Student: Which surface of bacterial UDP-glucose 6-dehydrogenase does this nanobody cover? Both chains are numbered sequentially, without an antibody numbering scheme.

Target: MQGKTVALWGLAFKPETDDMREAPALVLIDKLLKAGCKVRAYDPAAVQECKRRIGDTIYYACDMYDAVLDADVLMLVTEWKEFRLPSWAVIKKTMSRQIVLDGRNIYDKKEMEELGFVYHCIGK

Starting nanobody: QVQLQESGGGLVQAGGSLRLSCAASGSISSGDLVGWYRQAPGKQREFVAISFDGLTDYAGSVKGRFTISRDNAKNTVYLQMNSLEPEDTAVYYCNVHRGRVQYWGQGTQVTVSA

In silico complex, binder last:
């Protein structure tokens, strides 16, 4: 992963909160940064809480599309409602590589592969 | 460097329409990701609409009522807002991404009265 850009959708522990206590995102970010990755993240509520904990060690995107600009992989971490039906056409054209890792099991593998993504569900 | 200036905001009654414009000081191309965002008092800024390479997307709360468009020859981005509701009251900002560099306007106030 050295030198790769990883986009994260979600930082909060769960949707509808800015709470990051026990948030998987913090463990993931630490591992990615130690592996030499650049991290771009978007969360509709938890940016300030995340900044309080880890500062500007990552890029805080202004929306989900800003997060994926030139990214090598997109990881879904928190299943906010706005992430369920994005414009995959825009995402496909703006990512460097079309790889999606779904930590919340909210996307359909067949549909994602038909759209031209390499898709793996790594949550339940 | 691109400077952005929003205009077209104002006071409108519920059910009414407004067209916002965002004039850019430099050229805008199909390779630029352009968007509209809004921020109501005491709330976080929220995504409204984006346009990239002929493709568009909208926040669920405005889909079917708002339309983003662009005139690259005039270096202008538009937001047509129809069927306005009091909940649409906010400062509206345009944004342009050129690669990873972002440009923001100063905002234009939209107020929708009941």
């Amino acid at each position: 992963m050295q030198g790769k850009t990883v986009a994260l959708w979600g930082l909060a522990f769960k949707p509808e909160t800015d709470d990051m206590r026990e948030a998987p995102a913090l463990v993931l970010i630490d591992k990615l940064l130690k592996a030499g990755c650049k991290v771009r993240a978007y969360d509709p509520a938890a940016v300030q809480e995340c900044k309080r904990r880890i500062g500007d060690t990552i890029y805080y995107a202004c929306d989900m599309y800003d997060a994926v600009l030139d990214a090598d992989v997109l990881m879904l971490v928190t299943e906010w409602k706005e992430f369920r039906l994005p414009s995959w056409a825009v995402i496909k054209k703006t990512m460097s590589r079309q790889i999606v890792l779904d930590g919340r099991n909210i996307y359909d593998k067949k549909e994602m592969e038909e759209l031209g993504f390499v898709y793996h569900c790594i949550g339940k | 460097q691109v400077q952005l200036q929003e205009s077209g905001g104002g006071l409108v009654q519920a059910g009414g329409s407004l067209r916002l414009s965002c004039a850019a000081s430099g050229s805008i191309s199909s390779g630029d990701l352009v968007g509209w965002y809004r921020q109501a008092p005491g709330k976080q800024r929220e995504f409204v609409a984006i346009s990239f390479d002929g493709l568009t997307d909208y926040a669920g709360s405005v889909k079917g009522r708002f339309t983003i468009s662009r005139d690259n020859a005039k270096n202008t981005v538009y937001l047509q807002m129809n069927s306005l509701e009091p909940e649409d009251t906010a400062v509206y900002y345009c944004n342009v991404h050129r690669g990873r560099v972002q440009y923001w306007g100063q905002g234009t106030q939209v107020t929708v009265s009941a």

Tutor: CDR2 covers the target's helical Y65, V90, K93 and T94. Framework residues meet the loop bearing C62 and D63, and CDR3 reaches past D66 and L69 toward strand residues T5, K38 and R40. All structures and binding effects here come from computation, with nothing measured. Each step alters the best nanobody so far, the template.

Student: What does G31R do? That CDR1 glycine has no stable contact with the target.

Tutor: The modelled interface improves, and this becomes the template. The arginine finds no lasting partner at this stage either, though binder L33 now rests against target Y65. The benefit may be indirect, through the loop's shape.

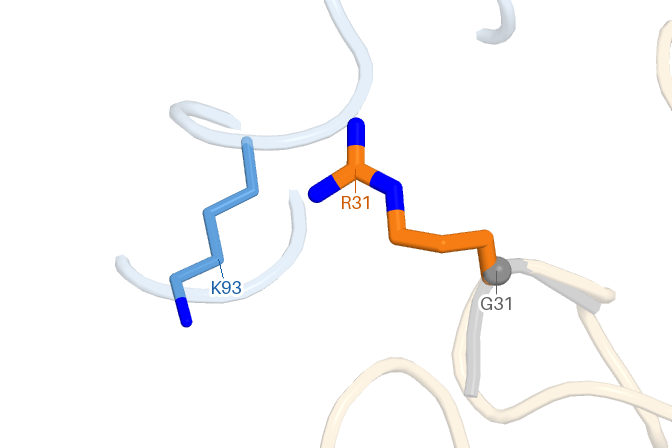
G31R near target K93, with the old side chain gray, the new one orange and target residues blue. Each close-up shows one of several predicted models, with close polar atoms joined by dashes; a bond that most other predictions lack is treated as absent in the text.

Student: What about F52I, in CDR2? The phenylalanine lies against target K93 and T94.

Tutor: It ranks lower. Isoleucine keeps both and adds V90, but binder L33 leaves target Y65, and binder R100 leaves target R40. Perhaps the flat ring seats the nanobody better than a branched chain does.

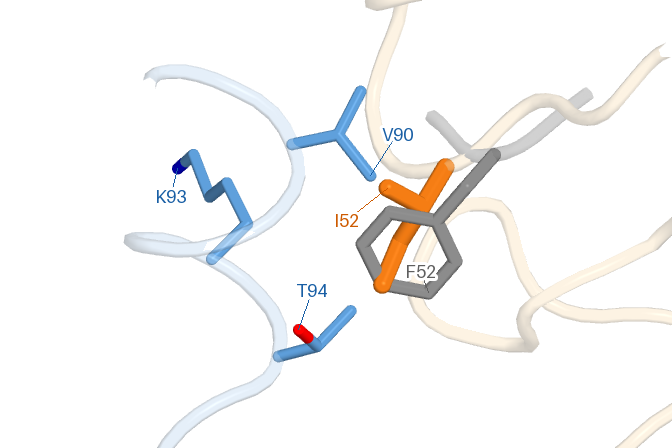
F52I with target V90, K93 and T94.

Student: Suppose we combine L33M, F52W and D53M. L33 touches target Y65 and L69, F52 touches K93 and T94, and D53 forms a salt bridge with K93.

Tutor: The predicted effect is strongly negative, and the model cannot place the nanobody reliably. Losing the charge pair or crowding the site with tryptophan could be responsible, but the replacements cannot be separated.

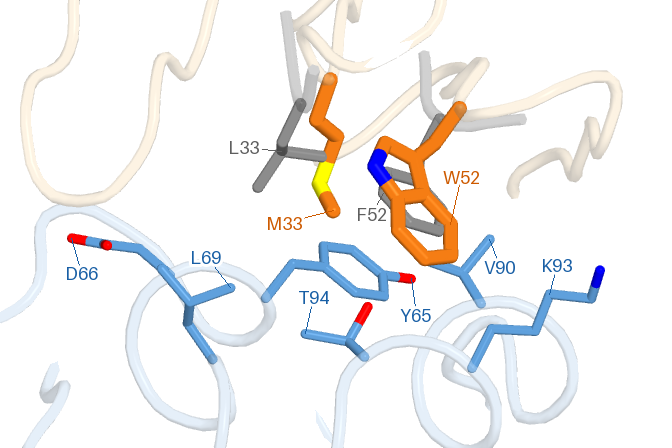
F52W and L33M with target Y65, D66, L69, V90, K93 and T94.

Student: And L55Y with H97F? L55 sits against target A89, V90 and K93, while H97 in CDR3 meets D66 and L69.

Tutor: That variant ranks far lower, with no trustworthy binding arrangement. Tyrosine may be too bulky for the leucine's place, or phenylalanine too nonpolar beside the acidic D66.

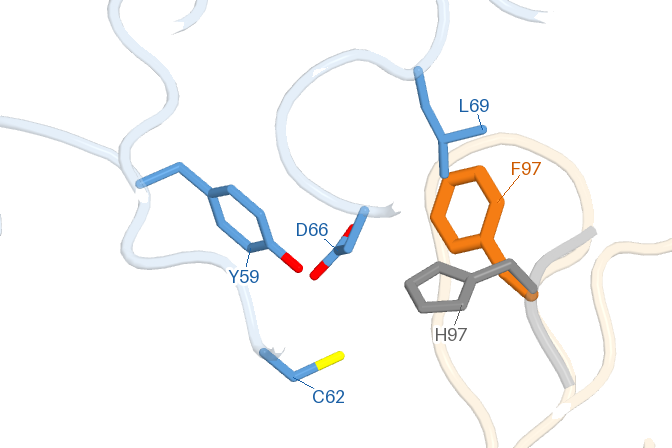
H97F, laid onto the earlier design's pose, with target Y59, C62, D66 and L69.

Student: How does F52L with L55R fare? Together the old residues cover target A89, V90, K93 and T94.

Tutor: It is much less likely to bind, by the model, and its position is uncertain. The pair removes a ring and puts a positive charge near target K93, and either could hurt.

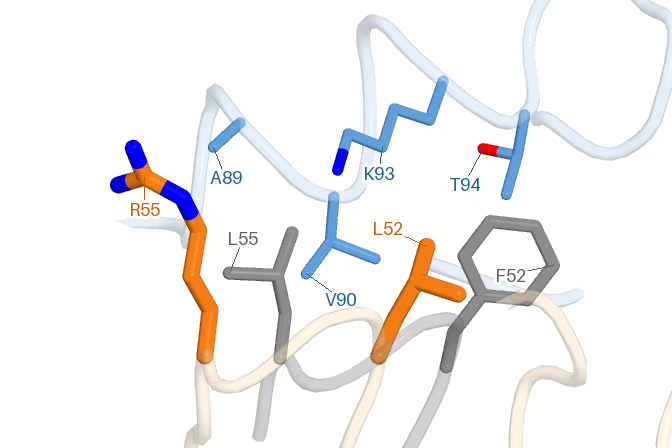
L55R and F52L with target A89, V90, K93 and T94.

Student: In CDR3, what of R100G and Q102E? R100 hydrogen-bonds to target T5 and the backbone of L69 and D70, but presses against the like-charged R40. Q102 hydrogen-bonds to Y59 and D66.

Tutor: The modelled interface deteriorates sharply, leaving no dependable pose. Glycine removes the repulsion, but also every contact that side chain makes. Glutamate, meanwhile, would face target D66 with a like charge and no hydrogen to donate.

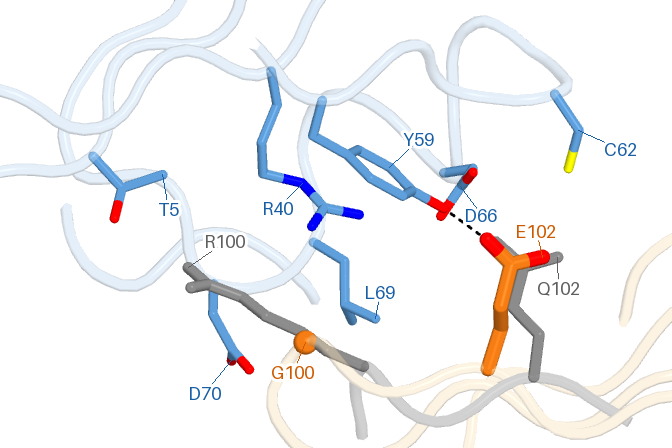
R100G and Q102E with target T5, R40, Y59, C62, D66, L69 and D70.

Student: Take L33F and D57N. L33 touches target Y65 and L69. D57, in CDR2, hydrogen-bonds to Y65 and leans on it and S87.

Tutor: The design ranks far lower, and no convincing complex emerges. Asparagine can still hydrogen-bond, so crowding by phenylalanine is a reasonable suspicion, though neither is tested alone.

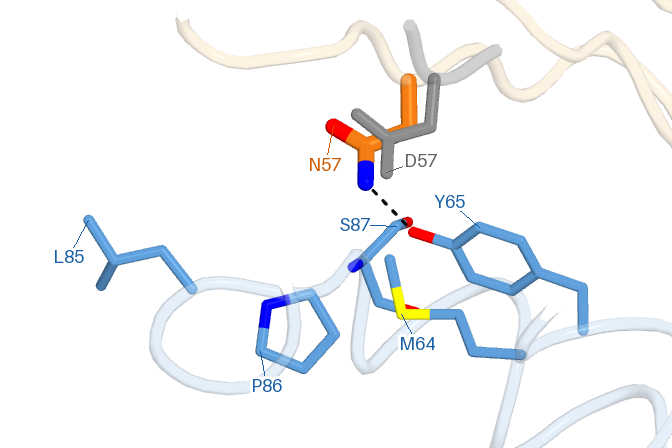
D57N with target M64, Y65, L85, P86 and S87.

Student: What happens with I50Y and D57V? I50, in CDR2, nestles against target Y65 and V90, and D57 has its hydrogen bond to Y65.

Tutor: The predicted effect is heavily negative, with the docking unresolved. Valine's side chain cannot make that bond, and tyrosine may overfill the isoleucine's space.

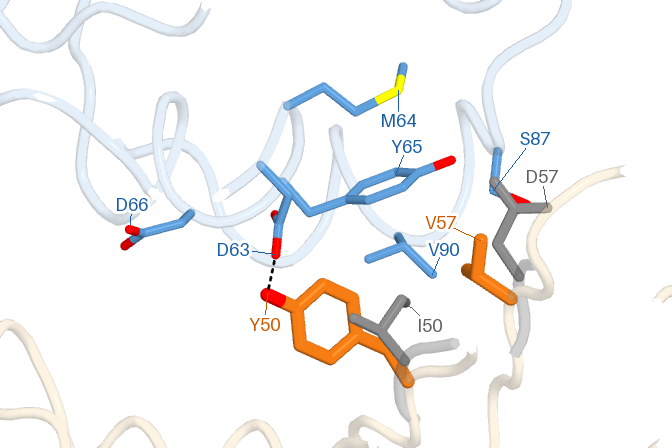
D57V and I50Y with target D63, M64, Y65, D66, S87 and V90.

Student: And F52N with D57Y? F52 covers target K93 and T94, while D57 meets Y65 and S87.

Tutor: By the model, this is far less likely to bind, and it has no settled placement. Plausibly asparagine offers too little nonpolar surface, or tyrosine is too large beside target Y65.

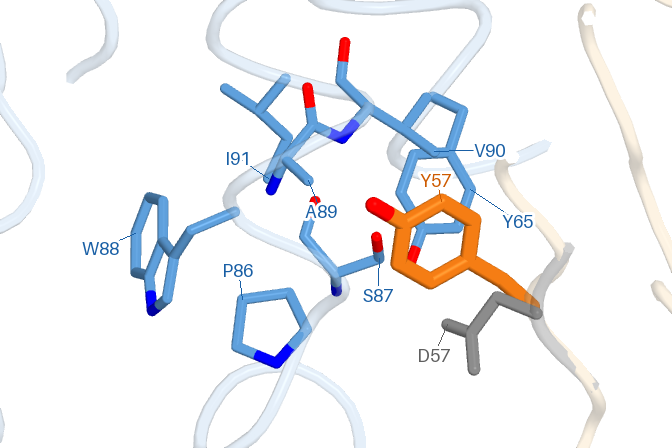
D57Y, laid onto the earlier design's pose, with target Y65, P86, S87, W88, A89, V90 and I91.

Student: What about H97R and G99P in CDR3? H97 lies against target D66 and L69, and G99 only grazes L69.

Tutor: The modelled interface improves, and both enter the template. R97 lies along target C62 and D66 and forms a salt bridge with D63. P99 rests on L69 and D70, and its backbone hydrogen-bonds to R40. Binder D53 and Q102 gain backbone-mediated hydrogen bonds to target K93 and Y60 respectively, while some contacts go, including binder R100's bond to T5. Arginine suits this acidic patch and proline may steady the loop, but their shares are unknown.

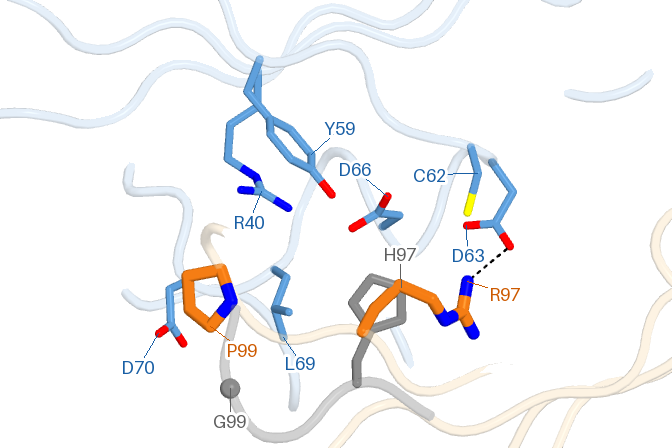
H97R and G99P with target R40, Y59, C62, D63, D66, L69 and D70.

Student: Consider I50L with F52Y. I50 touches target Y65 and V90, and F52 now touches L69 as well as K93 and T94.

Tutor: It ranks lower. Both new residues keep the same partners, although binder D57 no longer lies snugly against target Y65. The contacts explain little, so a subtle mismatch in shape is only a guess.

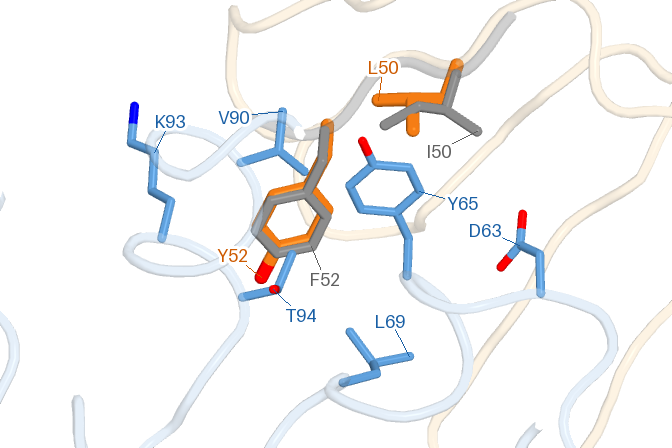
F52Y and I50L with target D63, Y65, L69, V90, K93 and T94.

Student: How about T56A, R100W and V101I? All the old residues make only glancing contact: T56 with target S87 and V90, R100 now with R40 and Y59, and V101 with Y59.

Tutor: The predicted effect is positive, and all three join the template. W100 spreads across target T5, K38, R40 and Y59. A56 and I101 stay marginal, and binder P99 loses its bond to R40. Tryptophan probably contributes most, since a broad, uncharged ring can lie on lysine and arginine side chains without repelling them.

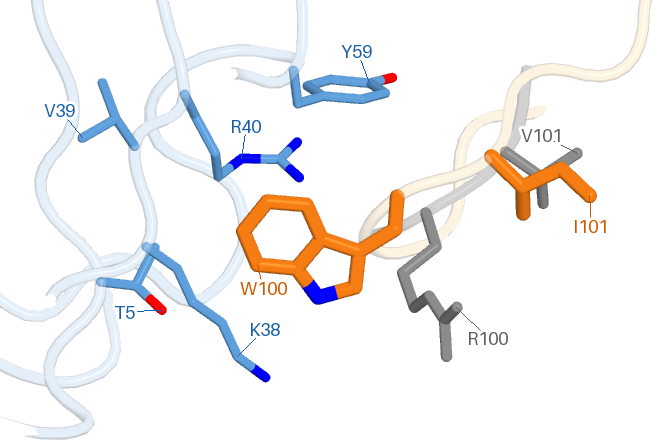
R100W and V101I with target T5, K38, V39, R40 and Y59.

Student: What if F52L, D57S and W100F come together? F52 covers target L69, K93 and T94, D57 meets Y65 and S87, and W100 spans T5, K38, R40 and Y59.

Tutor: The modelled interface deteriorates greatly. L52 loses L69, F100 loses T5, and S57 keeps only the hydrogen bond to Y65. Binder L33 also leaves target D66, and D53 loses its backbone bond to K93. Reduced coverage at 52 and 100 is a likely cause, though this step isolates nothing.

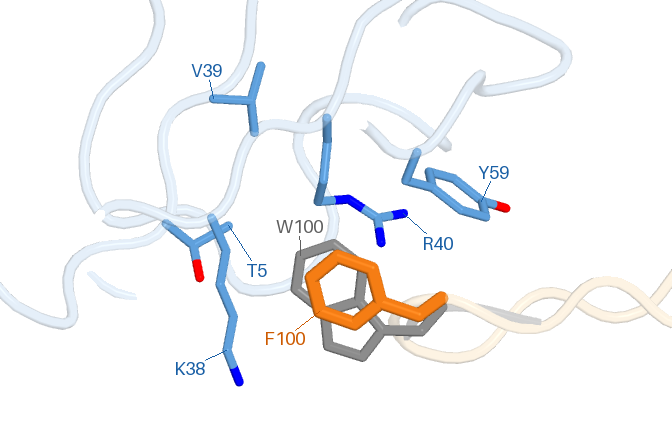
W100F with target T5, K38, V39, R40 and Y59.

Student: What does G54D do? This CDR2 glycine has no consistent partner on the target.

Tutor: The ranking hardly moves, so the template stays. D54 forms a salt bridge with target K93, while binder D53 loses its backbone bond to that lysine. The gain and loss may cancel.

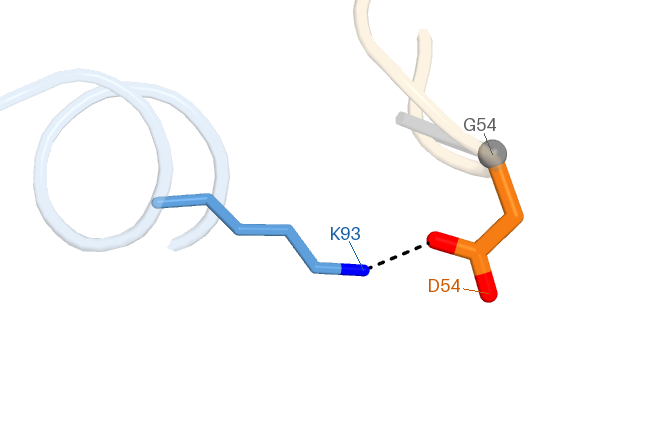
G54D with target K93.

Student: And G54D paired with I101V? G54 has no firm contact, and I101 just brushes target Y59.

Tutor: The predicted effect is neutral, and neither is kept. The same exchange occurs at target K93, and valine brushes Y59 much as isoleucine does. A second acid seems to offer no net benefit there.

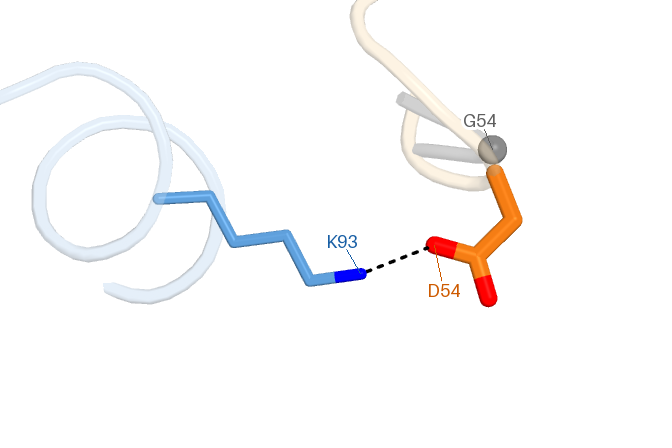
G54D, from the paired replacement, with target K93.

Student: What about A56S? The alanine only skims target V90.

Tutor: It ranks about level, and alanine stays. Serine skims V90 too, and its hydroxyl apparently finds no target partner.

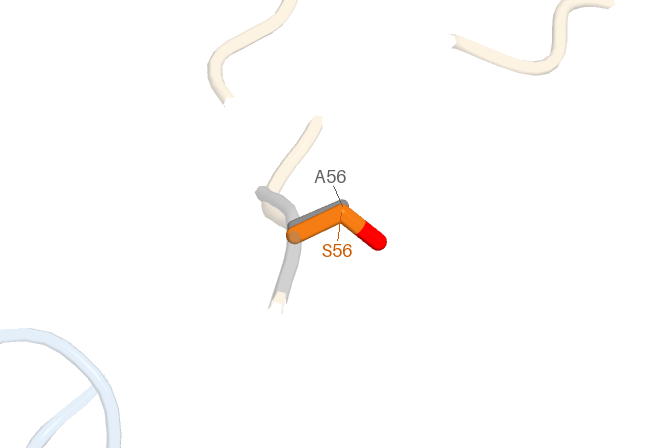
A56S, with no target residue close enough to be drawn.

Student: Take D53T with L55P. D53 holds target K93 through a salt bridge, a backbone hydrogen bond and close contact. L55 covers A89, V90 and K93.

Tutor: The variant is far less likely to bind, by the model. Proline keeps the leucine's partners, but threonine scarcely reaches K93. Binder L33, F52 and Q102 also lose close contact with target D66, L69 and Y59 respectively. The missing charge pair probably matters, although proline could also distort the loop.

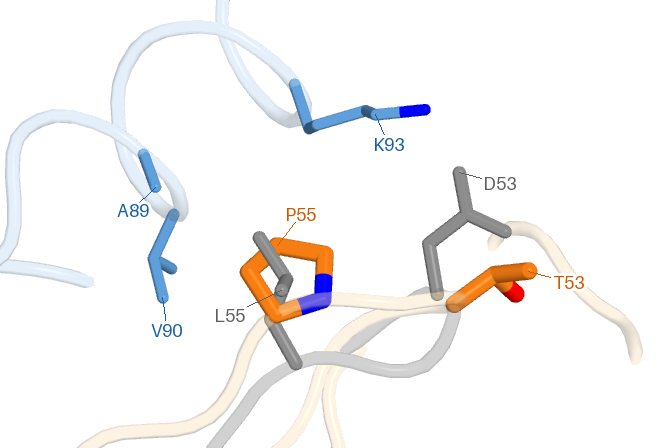
L55P and D53T with target A89, V90 and K93.

Student: What does I101V do alone, given the isoleucine's faint contact with target Y59?

Tutor: The modelled interface is essentially unchanged, and the template stands. Valine is equally peripheral, which suggests that V101I adds little to the earlier gain alongside R100W.

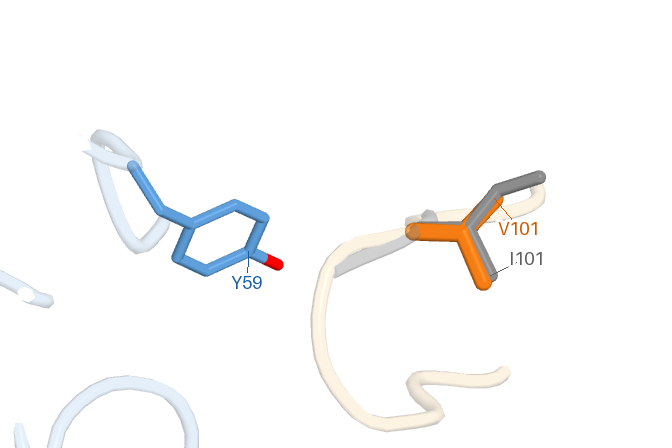
I101V with target Y59.

Student: And D57S alone? The aspartate hydrogen-bonds to target Y65 and rests against Y65 and S87.

Tutor: It ranks about the same and is not adopted. Serine keeps the hydrogen bond and gives up the other contacts, so the charge seems dispensable. That points to F52L, W100F or the combination as the cause of the large drop when all three appear together.

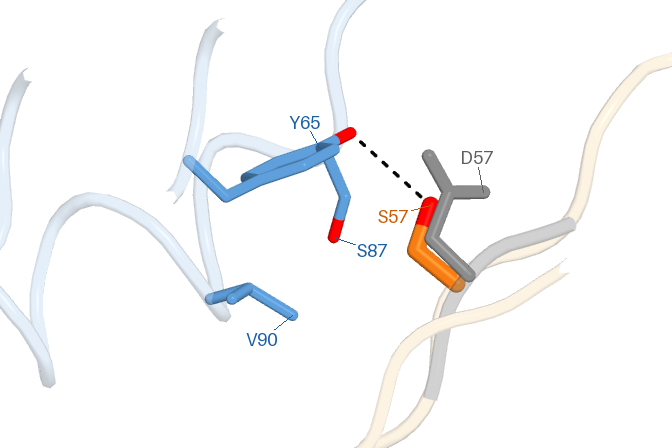
D57S with target Y65, S87 and V90.

Student: Which design is best overall?

Tutor: The template carrying G31R, T56A, H97R, G99P, R100W and V101I. It ranks far above the start, and its predicted interface is confident. In this complex, binder R31 forms a salt bridge with target D70 and hydrogen-bonds to the backbone of K93.

Its sequence is: QVQLQESGGGLVQAGGSLRLSCAASGSISSRDLVGWYRQAPGKQREFVAISFDGLADYAGSVKGRFTISRDNAKNTVYLQMNSLEPEDTAVYYCNVRRPWIQYWGQGTQVTVSA

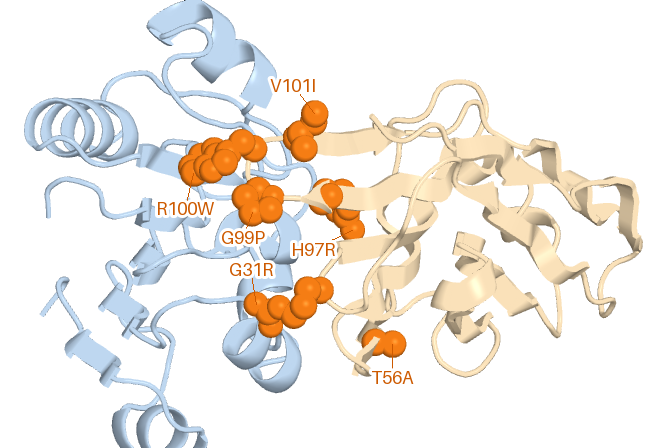
The whole final complex, with the target pale blue, the binder pale orange and side chains that differ from the start as orange spheres.

Student: So what does this target want from a binder?

Tutor: Over the target's helices, the predictions favor nonpolar side chains of moderate size at binder positions 33, 50 and 55, phenylalanine at 52, an acid at 53 facing K93, and a small hydrogen-bonding residue at 57 for Y65. They favor arginine at 31 and 97 for the target's acidic D70 and D63, proline at 99, and a broad aromatic at 100 over K38 and R40. Glutamine at 102 and framework Y37, F47 and W104 complete the contact around target Y59 to D66. Positions 54, 56 and 101 tolerate the small changes tried.

The predictions discourage replacing F52, adding bulk at 33, 50, 55 or 57, removing the acid at 53, and putting a like charge beside target K93 or D66. Apart from F52I, those warnings come from combined replacements, so each is less certain individually.